A lysine, set just after a run of leucines, stood out on the largely hydrophobic helical surface that formed the binding site. The target was an ArsR-family transcriptional regulator from an uncultured archaeon, and the binder was a 121-residue nanobody. The binding effects described here came from predicted structures, and neither was measured.

Target sequence: MRMNSGPLDEDVLVGTRKRIYEYIRKHPGCYFREIARDLKIAHGDLQYNLNRLEKLGYIVSKKKRLFKHFFVNESMNAQDQALMESFSHETEREIIFLLLKGGNLSNNEMSRLLKLSPPTVSWHVKRLLEAGLVERVQDDRNVKFKLSVSPEKVEQFMMQYRAGFFEKLVDRFMDMWMDLSNFKKSDKNDKRD

Starting nanobody: QVQLVETGGGLVQPGGSLRLSCAASGFTLTTLIEGWARQVPGKGLEWVSYIFLIGTTYYQDSVKGRFTISRDNAKSTVYLQMNSLKPEDTAVYYCATLDLRGGSSGLEASWGQGTQVTVSS

The predicted pose of the binder on its target:
Amino acid sequence: MRMNSGPLDEDVLVGTRKRIYEYIRKHPGCYFREIARDLKIAHGDLQYNLNRLEKLGYIVSKKKRLFKHFFVNESMNAQDQALMESFSHETEREIIFLLLKGGNLSNNEMSRLLKLSPPTVSWHVKRLLEAGLVERVQDDRNVKFKLSVSPEKVEQFMMQYRAGFFEKLVDRFMDMWMDLSNFKKSDKNDKRD
Amino acid sequence: QVQLVETGGGLVQPGGSLRLSCAASGFTLTTLIEGWARQVPGKGLEWVSYIFLIGTTYYQDSVKGRFTISRDNAKSTVYLQMNSLKPEDTAVYYCATLDLRGGSSGLEASWGQGTQVTVSS
């Protein structure tokens, strides 16, 4: 079962969503109709992407009378944006979790732990390096990787911007636990198989 | 493939304390959640407390301030300190973990055999 693989965790700033974000950055206080007109985006797609951008903290809206005005969220710094992007990718999220717990890990160590090929891990590590979330640690002939952000920062990020992810993770844990528990209890009780 | 063994249950009077231990046999780097659930007699299974990732702790409202979860990474052991115990805390307590499986397989849950806690005068 994949952890938190729903639409809420999809890549946030690519394609159409990135075009909308950049438009709002260049036109603070713009309206829905201006975005739809200038970017030629269908209203349904635009509404979906604006809701996602706002829920994830990239933009804020301010209501004046009947109309929303959109602004980039100035309180979200570049490091938070990088974390937001990386957490939308399951493998990158898993690499971040491993490095939080394990400190410095090599590509081979992460490959074994995640049961992924070394080229797959290398590709995602490269993205994390480019995002400034991971850095190389050279130990003679053994290249390892560590987080460039503190564990405390990652926890603050999750509390501030990813509370829903955390709640979904807990819910999935309880669902899986209930399934396993019912199996054990049905063997002891007269519950039907 | 984590194997879990709970210990520390028993009979205690109301207001008393117990400390449950959960010894893990497996690797902990892939563990996302370590925690405790309980099976209350005549009721379903409910979560009690858990540790997320490297240390953030969570508690069910009914146990906040009375129970404390902790982890000793060197011993691969999770503890549940239960203070000010009440008759409604009577249950079989299970340790459980949720681990990364990797390879797009998602998550793997493991849980132990359970340990009985009985709070009775």

Residues were numbered sequentially along each chain, not by an antibody scheme. Each mutant was made from the working design, the best nanobody up to that point, and compared with it.

## Mutant 1: L29D and E108Y

Binder L29, in CDR1, lay against target K101, G102, L105 and L113, while E108, in CDR3, only grazed target M176. With L29D and E108Y, predicted affinity appeared to fall. D29 merely brushed target L98, K101 and L113, and Y108 found no lasting partner. A short, charged side chain probably suited this leucine-rich patch poorly, although the replacements were not tested separately.

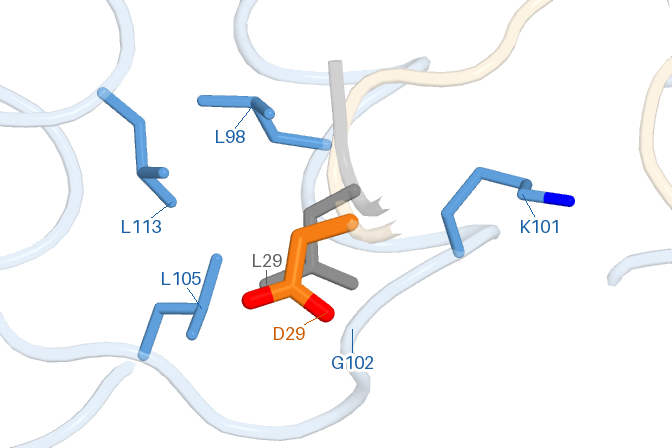
L29D beside target K101, G102, L105 and L113, with the old side chain gray, the new one orange and target residues blue. These views use one predicted model apiece and draw its polar contacts as dashes; the text follows the consensus of the predictions, so the two can differ.

## Mutant 2: E34K and G103D

Binder E34, in CDR1, lightly touched target K101, and G103, in CDR3, formed a backbone-to-backbone hydrogen bond with target L114. The E34K/G103D mutant had lower computed affinity than the working design. K34 put a positive charge near target K101, and D103 lost the hydrogen bond. Either charge repulsion or the loss of glycine's backbone freedom could have been responsible.

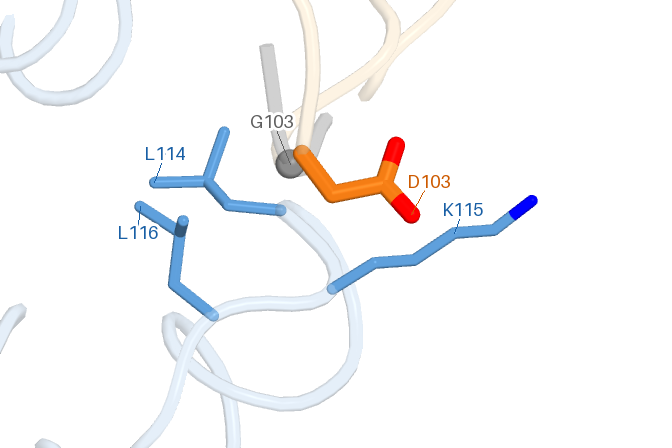
G103D beside target L114, K115 and L116.

## Mutant 3: L29F and I33E

Both replacements fell in CDR1, where L29 covered the patch around target K101 and I33 rested on target L169 and F173. When L29F and I33E were made, the nanobody was predicted to bind worse. The pose shifted, F29 had no steady contact, and binder T30, T31 and L32 lost their holds. E33 formed a salt bridge with target K101 but also approached the like-charged target E155. The ion pair apparently did not repay the lost hydrophobic packing.

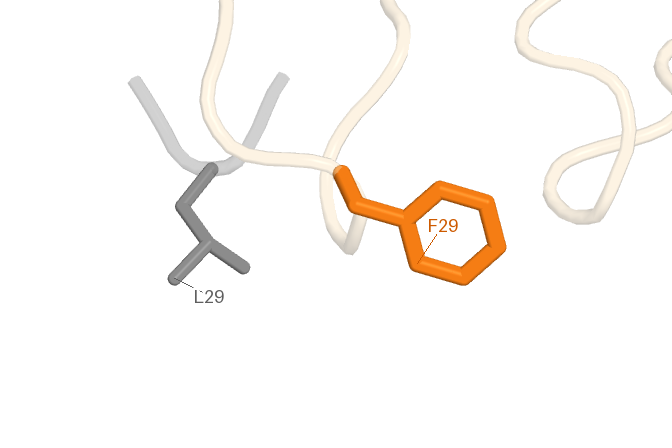
L29F, with the old binder laid onto the new pose and no target residue near enough to draw.

## Mutant 4: T31S and Y58F

Binder T31, in CDR1, made a backbone hydrogen bond to target K101, and Y58, in CDR2, leaned on target F166. Against this target, the T31S/Y58F mutant was modelled as the better binder, and it became the working design. S31 kept the backbone bond and added another hydrogen bond to K101, while F58 stayed on F166. The pose shifted, bringing binder Y50 against target F173 and M174. The added bond and the closer packing may both have helped, but neither replacement could be credited alone.

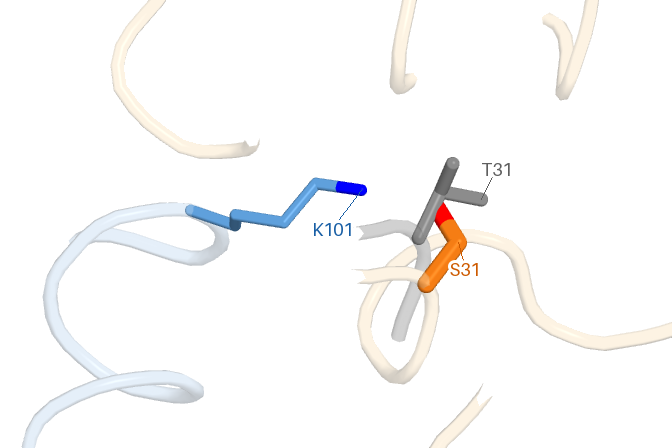
T31S beside target K101.

## Mutant 5: L32R and T56I

Binder L32, in CDR1, sat against target F97 and L169, and T56, in CDR2, hydrogen-bonded to target E155. L32R with T56I seemed to leave predicted affinity far lower. In a shifted pose, R32 had no stable contact, I56 touched E155 without bonding to it, and binder F27, T28 and L29 lost contacts. The pair had put a charge at a nonpolar site and removed a hydroxyl from a polar one, and both were plausible costs.

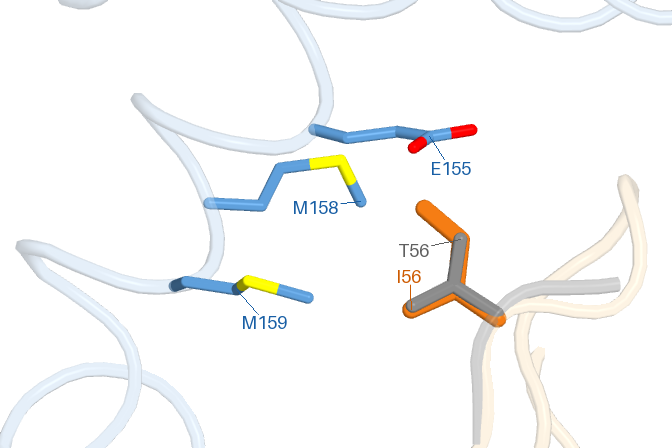
T56I beside target E155, M158 and M159, with the old binder laid onto the new pose.

## Mutant 6: S104N

Binder S104, in CDR3, made only glancing contact with target E90. For S104N, computed affinity was similar to that of the working design, which was retained. N104 touched E90 just as lightly, so exchanging small polar residues at this margin probably mattered little.

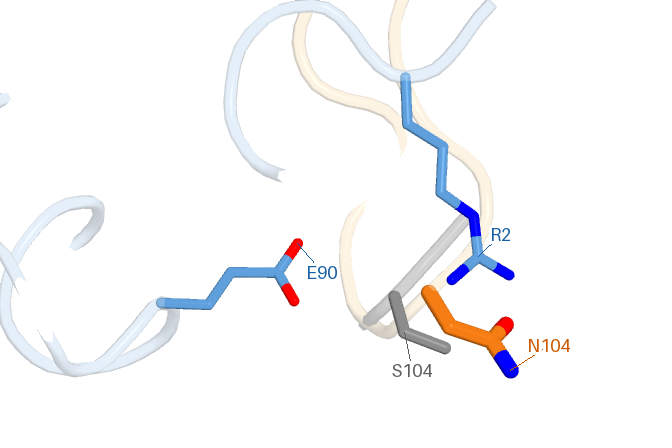
S104N beside target R2 and E90.

## Mutant 7: A96Q and A109I

In CDR3, A96 fitted against target F173, M176 and W177, and A109 against M176. With A96Q and A109I in place, the nanobody was expected to bind far worse. I109 reached target F173, M176 and L180, but Q96 retained only W177. The pose shifted and binder S31 lost its added bond to target K101. The larger side chains may have displaced the nanobody from a close fit.

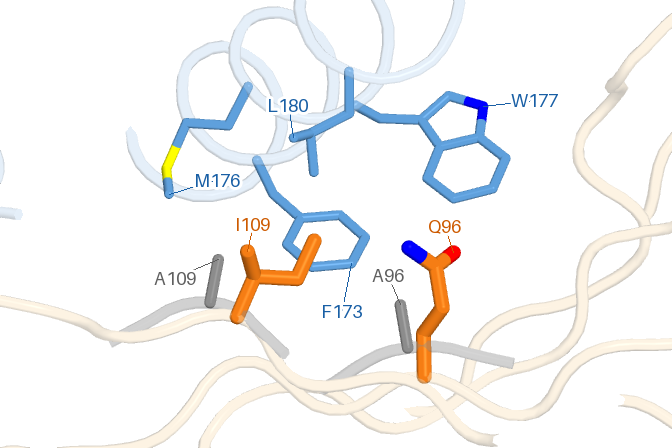
A96Q and A109I beside target F173, M176, W177 and L180.

## Mutant 8: L29Y and F58I

Binder L29 now contacted target K101 and G102, and F58 contacted target F166. The L29Y/F58I mutant was a poorer predicted binder than the working design. Y29 lay on target G102 and L113 but left K101, and I58 no longer held F166. Since both tyrosine and phenylalanine at position 58 had reached F166, a ring seemed useful there, though L29Y might equally have caused the decline.

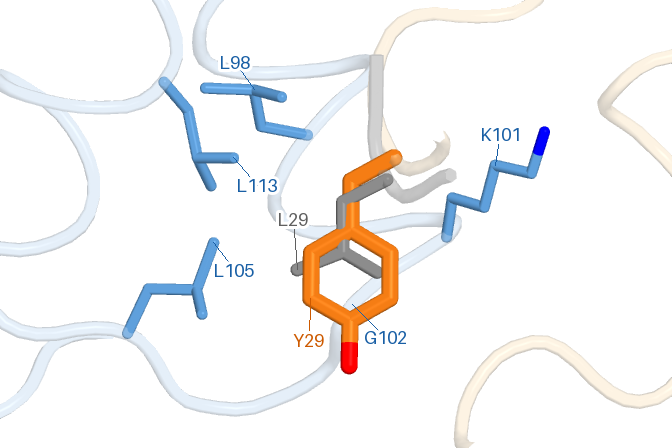
L29Y beside target L98, K101, G102, L105 and L113.

## Mutant 9: A96H and R101G

Binder A96 nestled against target F173, M176 and W177, while binder R101, in CDR3, skimmed target K115. A96H with R101G appeared to leave predicted affinity about where it was, and the working design stayed. The mutant adopted a different pose, with H96 on target L169 and G101 grazing target L113. The result therefore did not show that histidine could fit the space alanine had occupied.

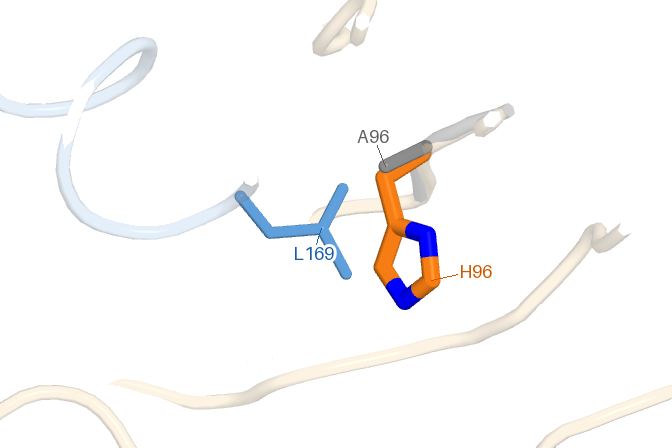
A96H beside target L169, with the old binder laid onto the new pose.

## Mutant 10: L32Y and I33R

Binder L32 and I33 together covered target F97, L169 and F173. Computed affinity for the L32Y/I33R mutant was far below that of the working design. No reliable pose emerged, so new contacts could not be assigned. A bulky phenol and a charged arginine were presumably hard to accommodate on this nonpolar surface.

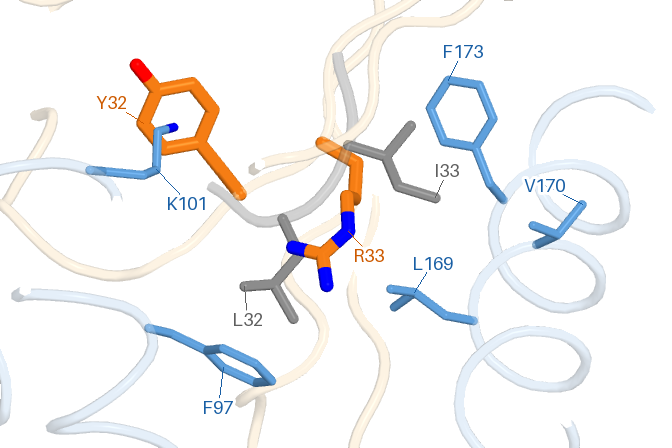
L32Y and I33R laid onto the earlier design's pose, beside target F97, K101, L169, V170 and F173.

## Mutant 11: G55L

Binder G55, in CDR2, had no persistent contact with the target. Once G55L was made, the nanobody was predicted to bind better, and this mutant became the working design. L55 settled against target P151, E152 and E155, and the backbones of both L55 and binder I54 hydrogen-bonded to E155. Leucine probably filled unused space against the proline and the glutamates' carbon chains, leaving the backbone to satisfy the carboxylate.

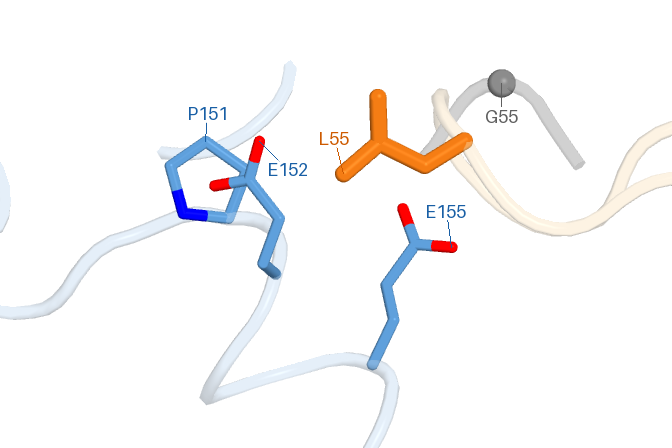
G55L beside target P151, E152 and E155.

## Mutant 12: L55T

The next replacement removed that leucine from target P151, E152 and E155. The L55T mutant was modelled as a weaker binder than the working design. T55 kept the backbone bond and made another hydrogen bond to E155, but lost the packing. This single replacement suggested that nonpolar coverage was worth more here than an additional polar bond.

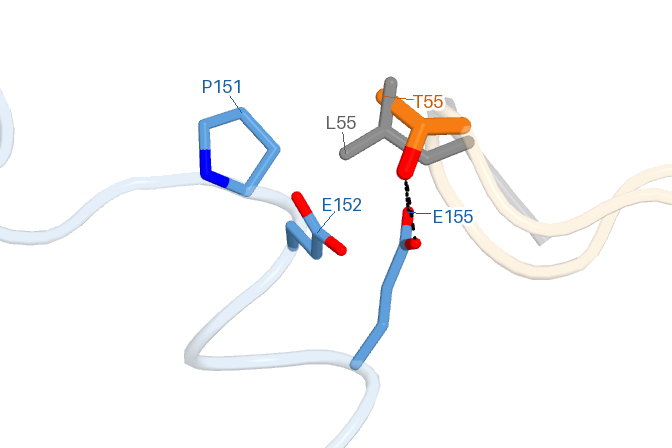
L55T beside target P151, E152 and E155.

## Mutant 13: L29Q and A96V

Binder L29 rested on target K101 and G102, and A96 on target F173, M176 and W177. L29Q with A96V seemed to lower predicted affinity greatly. Q29 preserved leucine's contacts, whereas V96 lost W177. Binder S31 and N73 each lost a hydrogen bond to target K101, and binder Y50 left target M174. Branching at position 96 or polarity at 29 may have disturbed the fit, but the contacts did not fully explain so large a decline.

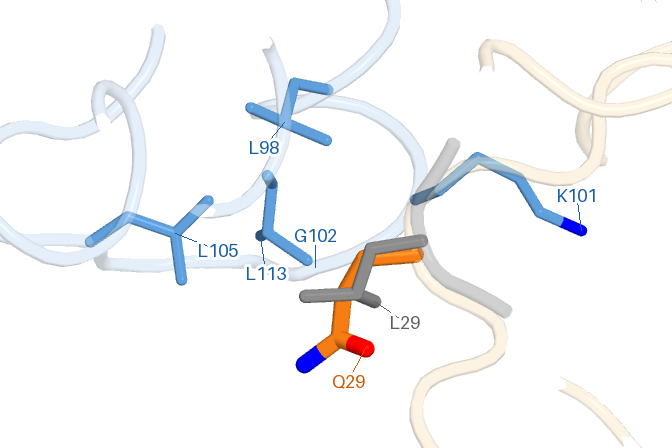
L29Q beside target L98, K101, G102, L105 and L113.

## Mutant 14: I33L and D99S

Binder I33 lay on target L169, V170 and F173, while D99, in CDR3, had no regular partner. The I33L/D99S mutant had higher computed affinity and became the working design. L33 touched the same residues and S99 remained unengaged, but binder R101 gained a backbone hydrogen bond to target K115. A better leucine fit or a resettled CDR3 loop could have accounted for the gain.

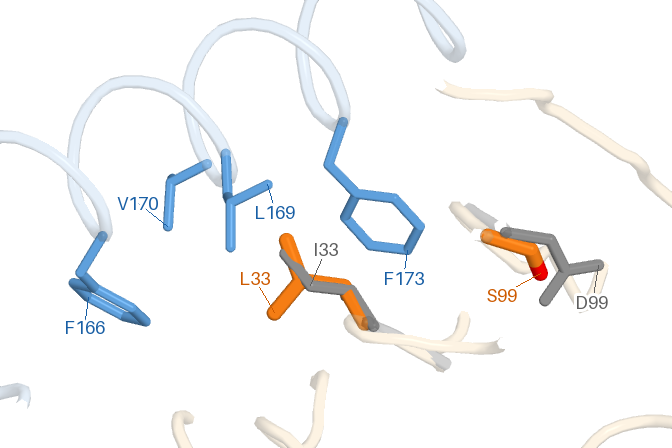
I33L and D99S, with target F166, L169, V170 and F173.

## Mutant 15: L32F

Binder L32 still lay against target F97 and L169. When L32F alone was made, the nanobody was predicted to bind far worse. F32 kept both partners, yet binder T30 left target L113, and the CDR3 backbone bonds to target L114 and K115 disappeared. The ring probably pushed neighbouring loops out of position. Limited room would also fit the poor predictions for the mutants carrying arginine or tyrosine here.

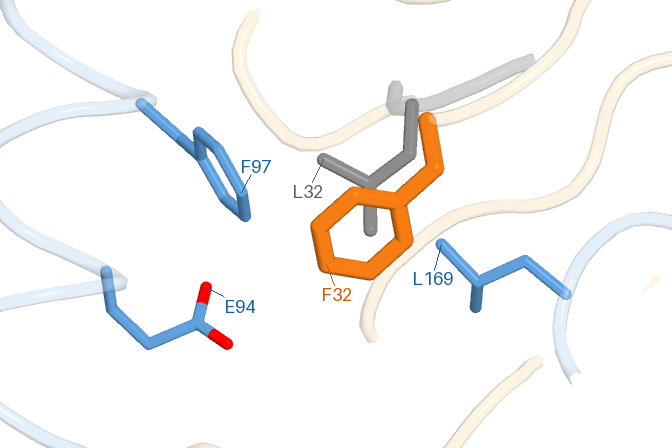
L32F beside target E94, F97 and L169.

## What the target favored

The best design carried T31S, I33L, G55L, Y58F and D99S. It was predicted to bind far better than the starting nanobody, through a confidently modelled interface.

Final nanobody: QVQLVETGGGLVQPGGSLRLSCAASGFTLTSLLEGWARQVPGKGLEWVSYIFLILTTFYQDSVKGRFTISRDNAKSTVYLQMNSLKPEDTAVYYCATLSLRGGSSGLEASWGQGTQVTVSS

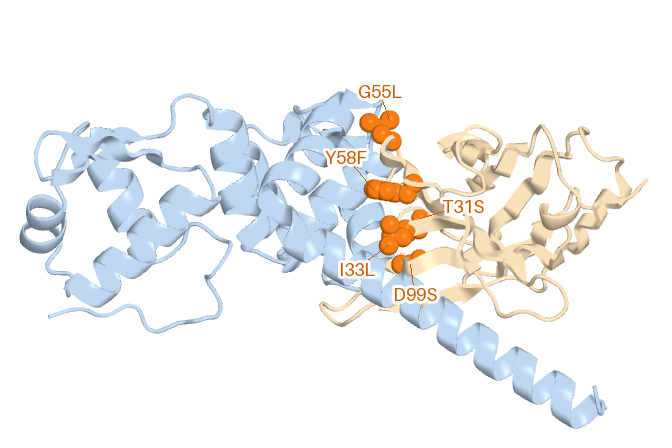
The final complex, with the target pale blue, the binder pale orange and side chains that differ from the start as orange spheres.

The predictions favored a closely fitted hydrophobic core. Binder L32 and L33 covered target F97, L169, V170 and F173, and the small A96 lay against target F173, M176 and W177. Aromatic binder residues Y50, F52 and F58 covered the stretch from target M158 to M174, while framework residues, including Y94 and W111, extended the packing toward target L180.

At the edges, the models favored leucine at binder positions 29 and 55, with polar partners nearby. Target K101 received hydrogen bonds from binder S31 and a salt bridge from binder E34. Target E155 bonded to the CDR2 backbone and binder T56, and target L114 to the backbone of binder G103.

The clearest predicted penalties, each isolated by a single replacement, came from phenylalanine at position 32 and threonine in place of L55. Paired replacements argued more tentatively against charges at 29, 32 and 33, lysine at 34, larger residues at 96 in this pose, and giving up the ring at 58 or the glycine at 103.